Reshaping an antibody against a bacterial acyl carrier protein

The target, a bacterial acyl carrier protein: MDKNQINQEVTDLLVKLFELDAADITPESRLYEDLELDSIDAVDMVVHLQKRTGKKIRPEMFRSVRTVQDVVDAVEQLIHEG

The starting antibody Fv: VH: QVQLQQPGSELVRPGASVKLSCKASGYTLTYSLIHWVKQRPGQGLEWIGNIRASRGKINYNEKFKRKATLTVDTSSNTAYMELSSLTSEDSAVYFCTVRRGVYWGQGTSVTVSS VL: DVVMTQTPLSLPVSLGDQASISCRSSQSVVNDEGIIRLHWYLQKPGQSPKLLIYKASNRLSGVPDRFSGSGSGTDFTLKISRVEAEDLGVYFCSQSKQLPHTFGGGTKLEIK

Backbone model:
Amino acid sequence: MDKNQINQEVTDLLVKLFELDAADITPESRLYEDLELDSIDAVDMVVHLQKRTGKKIRPEMFRSVRTVQDVVDAVEQLIHEG
Amino acid sequence: QVQLQQPGSELVRPGASVKLSCKASGYTLTYSLIHWVKQRPGQGLEWIGNIRASRGKINYNEKFKRKATLTVDTSSNTAYMELSSLTSEDSAVYFCTVRRGVYWGQGTSVTVSS
Amino acid sequence: DVVMTQTPLSLPVSLGDQASISCRSSQSVVNDEGIIRLHWYLQKPGQSPKLLIYKASNRLSGVPDRFSGSGSGTDFTLKISRVEAEDLGVYFCSQSKQLPHTFGGGTKLEIK
């Protein structure tokens, strides 16, 4: 799974989970300030990323995640560890 | 502190139009999804539609598609709803709300009177 | 449209009572990702609605823990473990699973 495919999956998930418009989601989009997520939304995002990747997501991987690109990078790292 | 400022009341004539404002302070509308909700006296809440400020994309409840026009001016941080061809059935309180219902305006009471 | 039906329409209580409010939807309000798109609001007289519970069971920050939400699919419940004077008003459920978003008819929580 390449980085473009990971970006597409993350974007599709954000649209479906949080009623977002794919056109407003950019790599620089900040999860809390720009996309209006809260801590419970972040948990929902992590749960569904685990379902889509089949990988267990470690909490420290998301401790410093702030932007969409940070999510994509964390998922890429997770996939390549396996 | 987040506030959505709406005029308290509007008195309008049948057949006229009114443009209701929702000005945000402490909250930037640029990427927000702004919803509008109608409440008639003694009745429940009706979702009118929403507008995504970043691109102006609108979803209307079909019931209100010929009644309401939603706009947003990001430079003034203000959302608007225009109601046209007013009748007594349009007499209601109209709310704006953002952040998936976390923040609400105080509502504008529209009275349509001859 | 998804029809939201609340019961009871009026719920008289004494302060300190437990209260329970039901909301049923005409079709599932759970989306393809398994997220429940059902929310609860309180509207006090002369005020705007205030969000209490989102996604069926999650309390908004600042909402007292005497409020709890439960349910799935089409059947949902809001419970208040010990009613206080500030809890009086009209409770609405709402769904945001599909357009148009729709609200229940409301349940008035009032003193006996």

The site is mostly helical and rich in acids, including E19, D21, D24, D34, D41 and D44. It also offers basic K16 and R52 and nonpolar L13, L17 and F18. Target residues have no prefix, while H: and L: mark the antibody's heavy and light chains, each numbered sequentially. Every structure and change in binding here is computed, not measured. Each mutant is built from and compared with the template, the best design so far.

Problem: Does H:Y31→K make the antibody a weaker predicted binder?

Solution: No, a stronger one. In CDR-H1, the tyrosine only grazes D34, whereas lysine lies against it and forms a salt bridge. Matching that acid with a positive charge probably explains the gain. This mutant becomes the template.

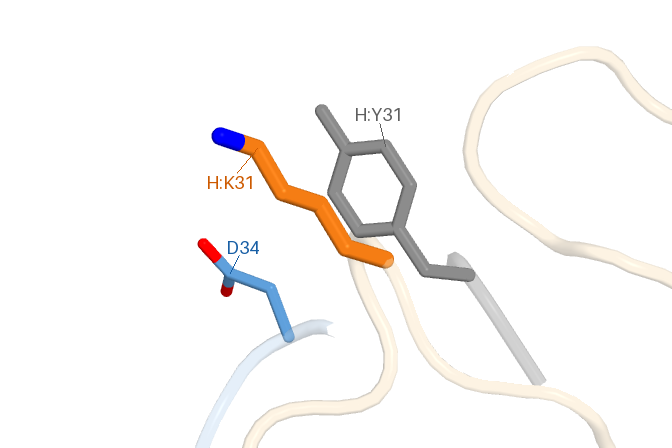
H:Y31→K beside D34, with the old side chain gray, the new one orange and target residues blue. Throughout, dashed lines are the polar contacts of just the one model drawn; the text goes by what most predictions agree on, which may be fewer bonds.

Problem: If I introduce H:S54→D and L:I35→F, does predicted binding go down?

Solution: Yes, sharply. H:S54 in CDR-H2 hydrogen-bonds to D24, and L:I35 in CDR-L1 rests on L17 and D44. The mutant cannot be placed reliably, so repulsion from D24 and crowding by phenylalanine are only guesses. The template stays.

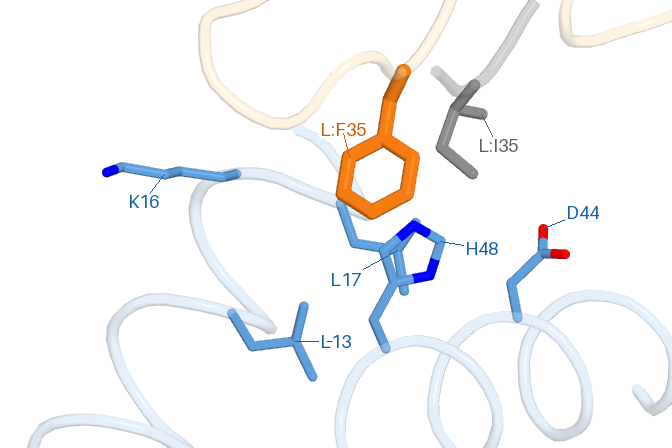
L:I35→F with L17, D44 and H48.

Problem: Is the mutant with H:A53→G and L:K55→W a stronger predicted binder than the template?

Solution: Yes, stronger. In CDR-L2, lysine's salt bridges to D41 and D44 give way to tryptophan lying against L17 and D44, suggesting that a broad ring suits this helical surface. Neither residue at H:53 keeps a target contact, though neighboring H:R52 moves from D24 to E19 and L20. The two effects cannot be separated here, and both mutations are kept.

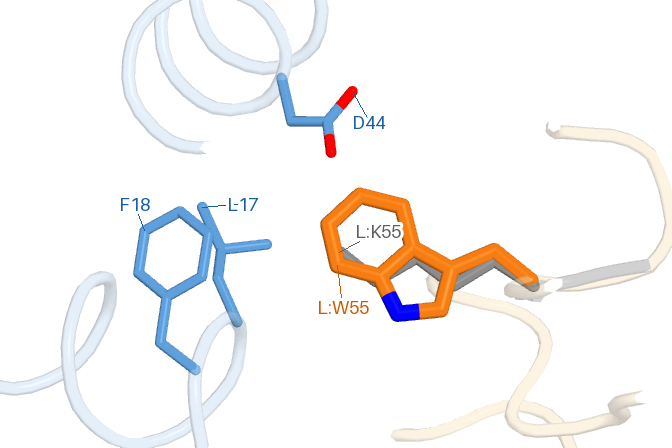
L:K55→W near L17, F18 and D44, with the old binder laid onto the new pose.

Problem: Does L:E33→L weaken modelled binding?

Solution: Yes, it does. Leucine preserves this CDR-L1 position's packing against L13 and K16, but cannot replace glutamate's hydrogen bond to H48 or salt bridge to R52. L:N31 also loses its bond to the K16 backbone. These polar losses are the likely cost, and the template stays.

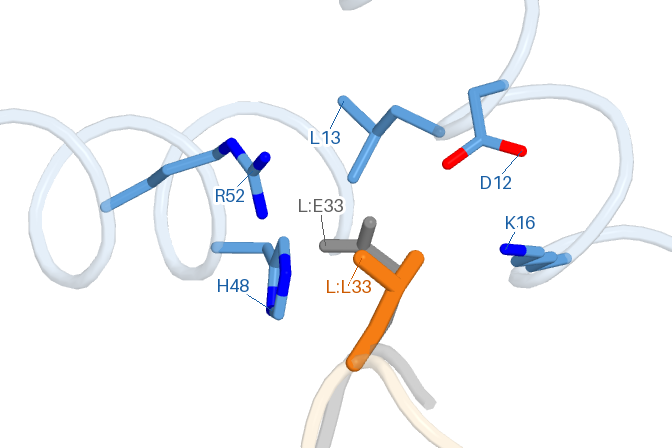
L:E33→L among L13, K16, H48 and R52.

Problem: If I introduce L:R37→F, does computed binding fall?

Solution: Yes, steeply. This CDR-L1 arginine hydrogen-bonds to the backbone of K16 and L17, while phenylalanine merely brushes K16. L:E33 gains a salt bridge to K16, but hydrogen bonds from H:S54, H:R100 and L:N31 disappear. The ring seems to offer too little in this setting, so it is not kept.

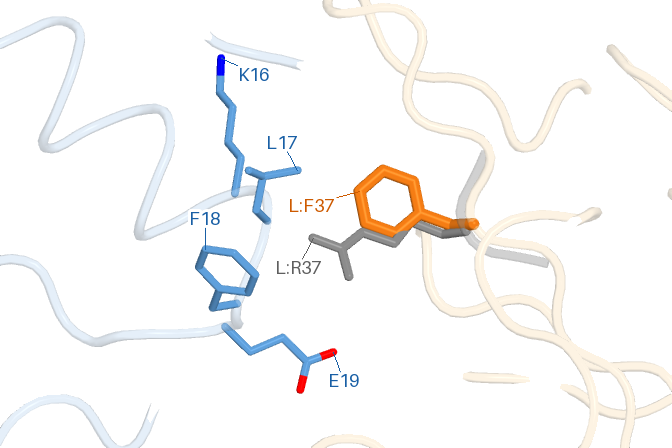
L:R37→F near K16, L17, F18 and E19.

Problem: Is the mutant with L:N31→D, L:E33→L and L:R37→F predicted to bind more strongly than the template?

Solution: Yes, more strongly. L:D31 trades asparagine's bond to the K16 backbone for a salt bridge with that lysine. L:L33 gives up H48 and R52 but lies against D12, L13 and K16, and L:F37 replaces arginine's backbone bonds with packing against K16. Plausibly, aspartate holds the lysine's charged tip while the nonpolar groups cover its stem. Two mutations that hurt singly thus belong to a favorable trio, although L:N31→D is untested alone. All three enter the template.

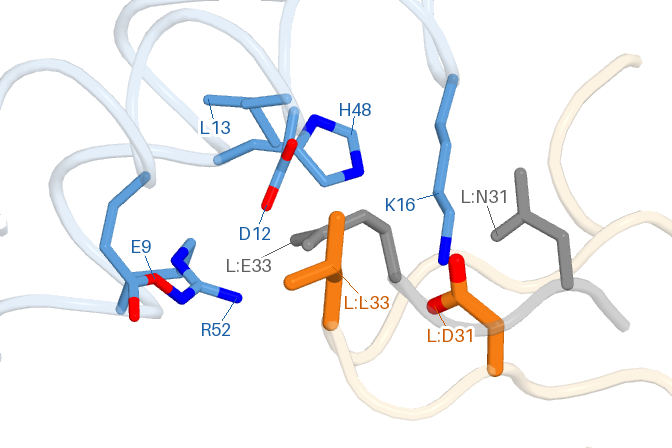
L:E33→L and L:N31→D with D12, L13, K16, H48 and R52.

Problem: Do H:R55→S, L:F37→R and L:W55→K make a weaker predicted binder?

Solution: Yes, far weaker. Serine forfeits the CDR-H2 arginine's salt bridges to D21 and D24. L:R37 regains its backbone bonds and L:K55 its bridges to D41 and D44, but the aromatic packing at both positions goes and the pose shifts. No single mutation can be blamed, and none is kept.

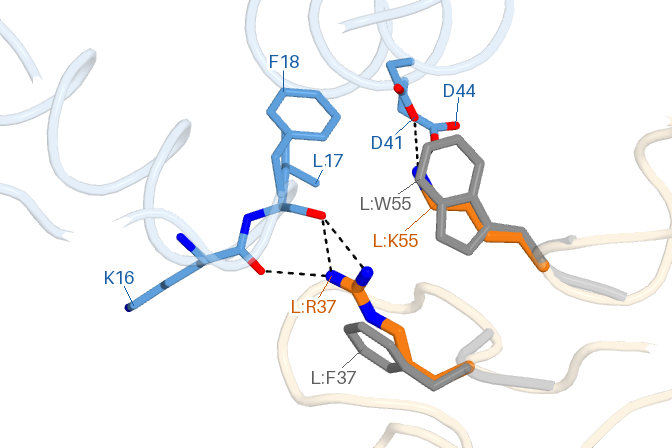
L:W55→K and L:F37→R near K16, L17, D41 and D44, with the old binder laid onto the new pose.

Problem: If I introduce H:L33→D, H:R55→K and L:L33→F, does expected binding drop?

Solution: Yes, a great deal. In CDR-H1, leucine's packing against E19 gives way to an acid beside an acid, which probably repels. H:K55 bridges to D24 but misses D21. L:F33 meets K16 and R52 instead of D12, L13 and K16. Any of these may contribute, and the template stays.

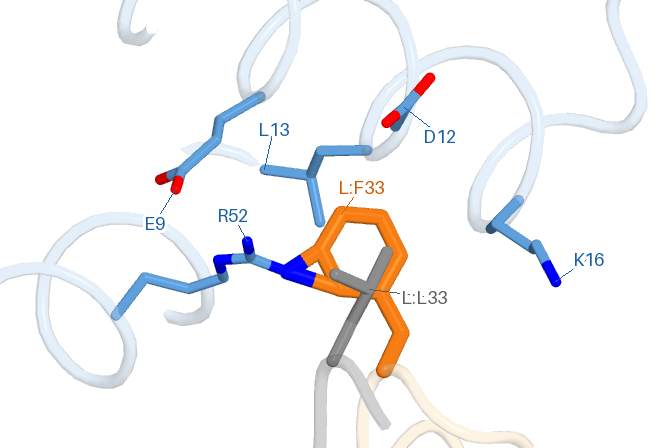
L:L33→F among D12, L13, K16 and R52.

Problem: Is the mutant with H:R55→S, L:F37→W and L:W55→K a stronger modelled binder than the template?

Solution: No, much weaker. L:W37 extends the packing from K16 to L17, and L:K55 bonds to the L17 backbone and pairs with D44. Apparently this cannot offset losing the H:R55 salt bridges and the L:W55 ring against L17, D44 and H48. The template stays.

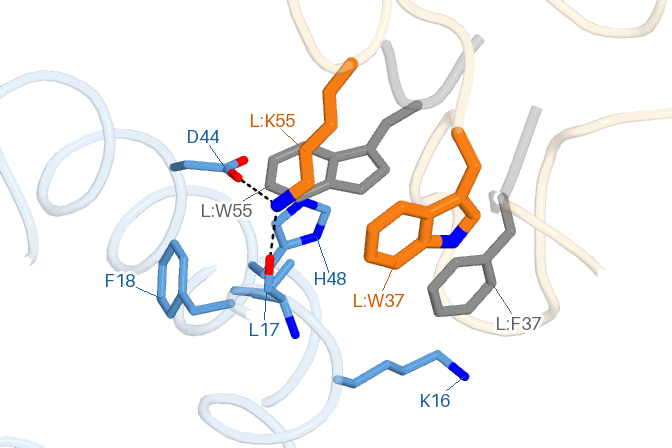
L:W55→K and L:F37→W with K16, L17, D44 and H48.

Problem: Does L:W55→K alone make a weaker predicted binder?

Solution: Yes, far weaker. Tryptophan spans L17, D44 and H48, whereas lysine retains only L17 and forms no salt bridge here. Neighboring L:Y54 also loses its hydrogen bond to D44. This isolates the tryptophan's value in this template, probably as broad surface cover, and it stays.

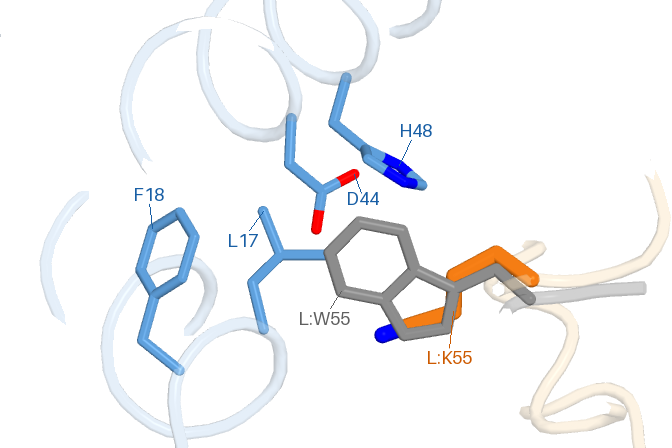
L:W55→K near L17, F18, D44 and H48.

Problem: If I introduce L:D32→E, does computed binding go down?

Solution: No, it holds about steady. Either acid at this CDR-L1 position forms a salt bridge with K16, so the extra length seems unimportant. The template keeps aspartate.

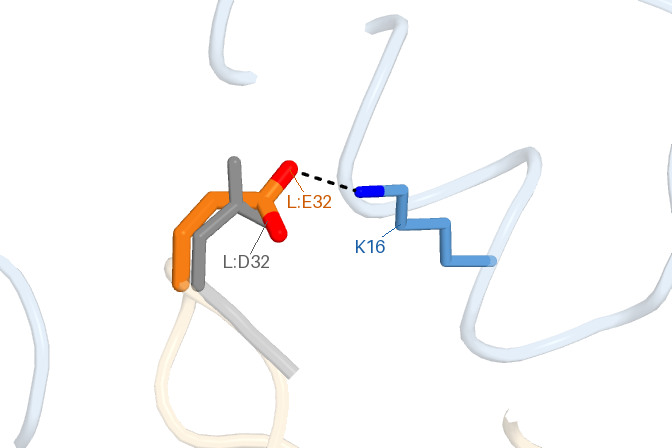
L:D32→E beside K16.

Problem: Is the mutant with L:L33→W and L:F37→Q expected to bind more strongly than the template?

Solution: No, much more weakly. Tryptophan keeps D12 and K16 but exchanges L13 for R52, while glutamine scarcely reaches K16, where phenylalanine sits closely. A poorer nonpolar fit around K16 is a plausible cause. Neither mutation is kept.

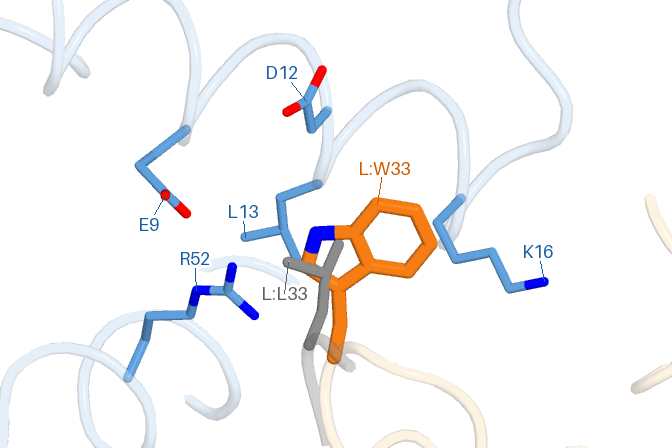
L:L33→W among D12, L13, K16 and R52.

Problem: Do L:N58→D, L:S61→N and L:H101→N weaken predicted binding?

Solution: Yes, they do. The original residues only skim D44, I40 and E19, respectively. In CDR-L2, L:N61 now rests against I40, but L:D58 puts negative charge near D44. L:N101 in CDR-L3 has no lasting contact. Repulsion may outweigh the added packing, and the template stays.

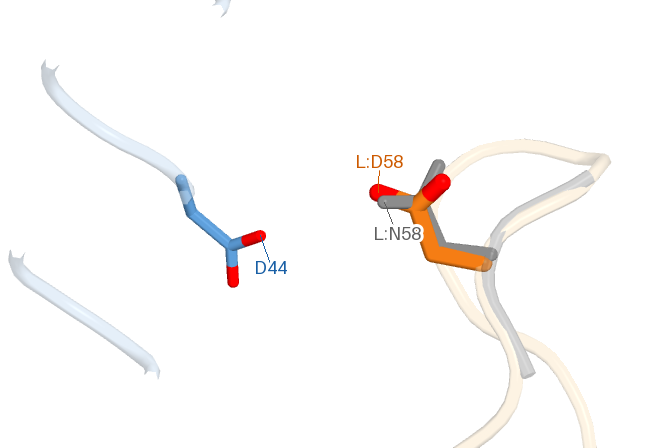
L:N58→D beside D44.

Problem: If I introduce H:R55→Y, H:R100→Y and L:F37→Y, does modelled binding fall?

Solution: Yes, sharply. In the template, H:R100 of CDR-H3 bonds to the L17 and F18 backbone, lies against F18 and E19, and pairs with D41. H:R55 pairs with D21 and D24, and L:F37 covers K16. The mutant's placement is too uncertain to read contacts from, but removing two arginines from an acidic site is probably costly. The template stays.

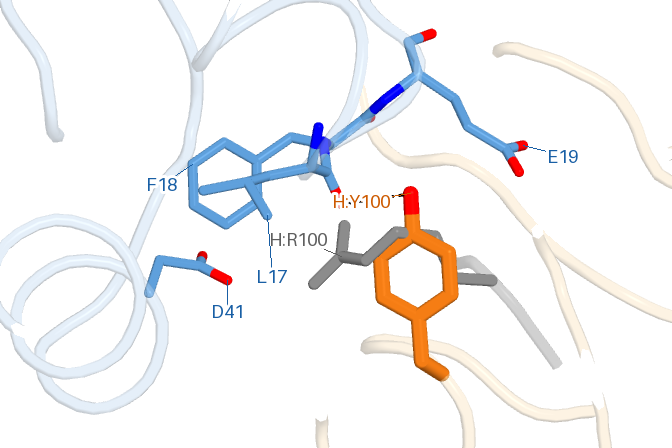
H:R100→Y with L17, F18, E19 and D41.

Problem: Is the mutant with H:S32→A, H:G101→S and L:K97→R a stronger predicted binder than the template?

Solution: Yes, stronger. These positions, in CDR-H1, CDR-H3 and CDR-L3, make no lasting target contact before or after, and H:R100 even loses its bond to the L17 backbone. The contacts do not explain the gain. All three mutations are kept.

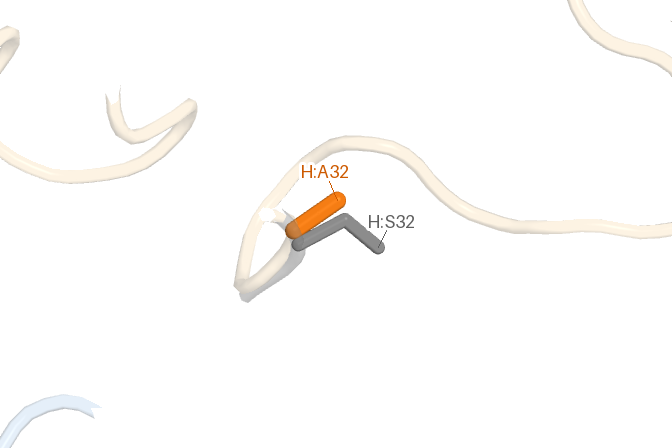
H:S32→A, with no target residue close enough to draw.

This last template is the best design overall, with a confidently modelled interface and far better predicted binding than the start. It carries H:Y31→K, H:S32→A, H:A53→G, H:G101→S, L:N31→D, L:E33→L, L:R37→F, L:K55→W and L:K97→R.

Its sequence: VH: QVQLQQPGSELVRPGASVKLSCKASGYTLTKALIHWVKQRPGQGLEWIGNIRGSRGKINYNEKFKRKATLTVDTSSNTAYMELSSLTSEDSAVYFCTVRRSVYWGQGTSVTVSS VL: DVVMTQTPLSLPVSLGDQASISCRSSQSVVDDLGIIFLHWYLQKPGQSPKLLIYWASNRLSGVPDRFSGSGSGTDFTLKISRVEAEDLGVYFCSQSRQLPHTFGGGTKLEIK

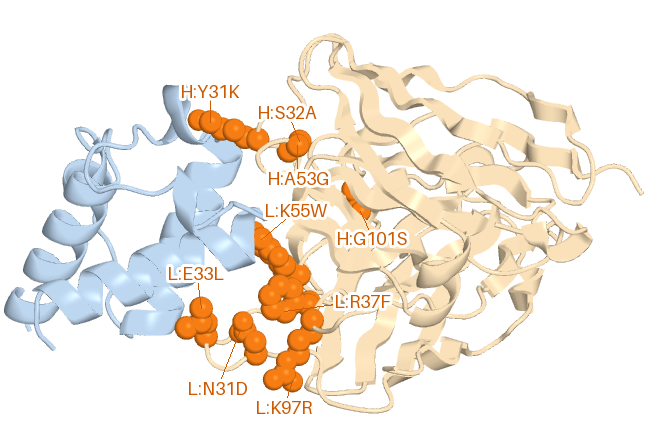
The final complex, with the target pale blue, the antibody pale orange and side chains that differ from the start as orange spheres.

On the heavy chain, the predictions favor positive side chains facing the target's acids: H:K31 at D34 (a backbone hydrogen bond in the final model), H:R55 at D21 and D24, H:R99 at D38 and D41, and H:R100 at D41. Around E19, H:L33 supplies packing, and H:H35 and H:R52 supply hydrogen bonds.

On the light chain, they favor tryptophan at L:55 across L17, D44 and H48, beside L:Y54. Around K16, they favor acids at L:31 and L:32 together with nonpolar L:L33, L:I35 and L:F37. That arrangement appears to work as a set, since the leucine and phenylalanine each lower predicted binding when introduced alone.

The predictions argue most directly against lysine at L:55. Less certainly, because those mutations come in groups, they disfavor acids next to E19, D24 or D44, replacing H:R55 or H:R100, and bulky rings at L:33 or L:35.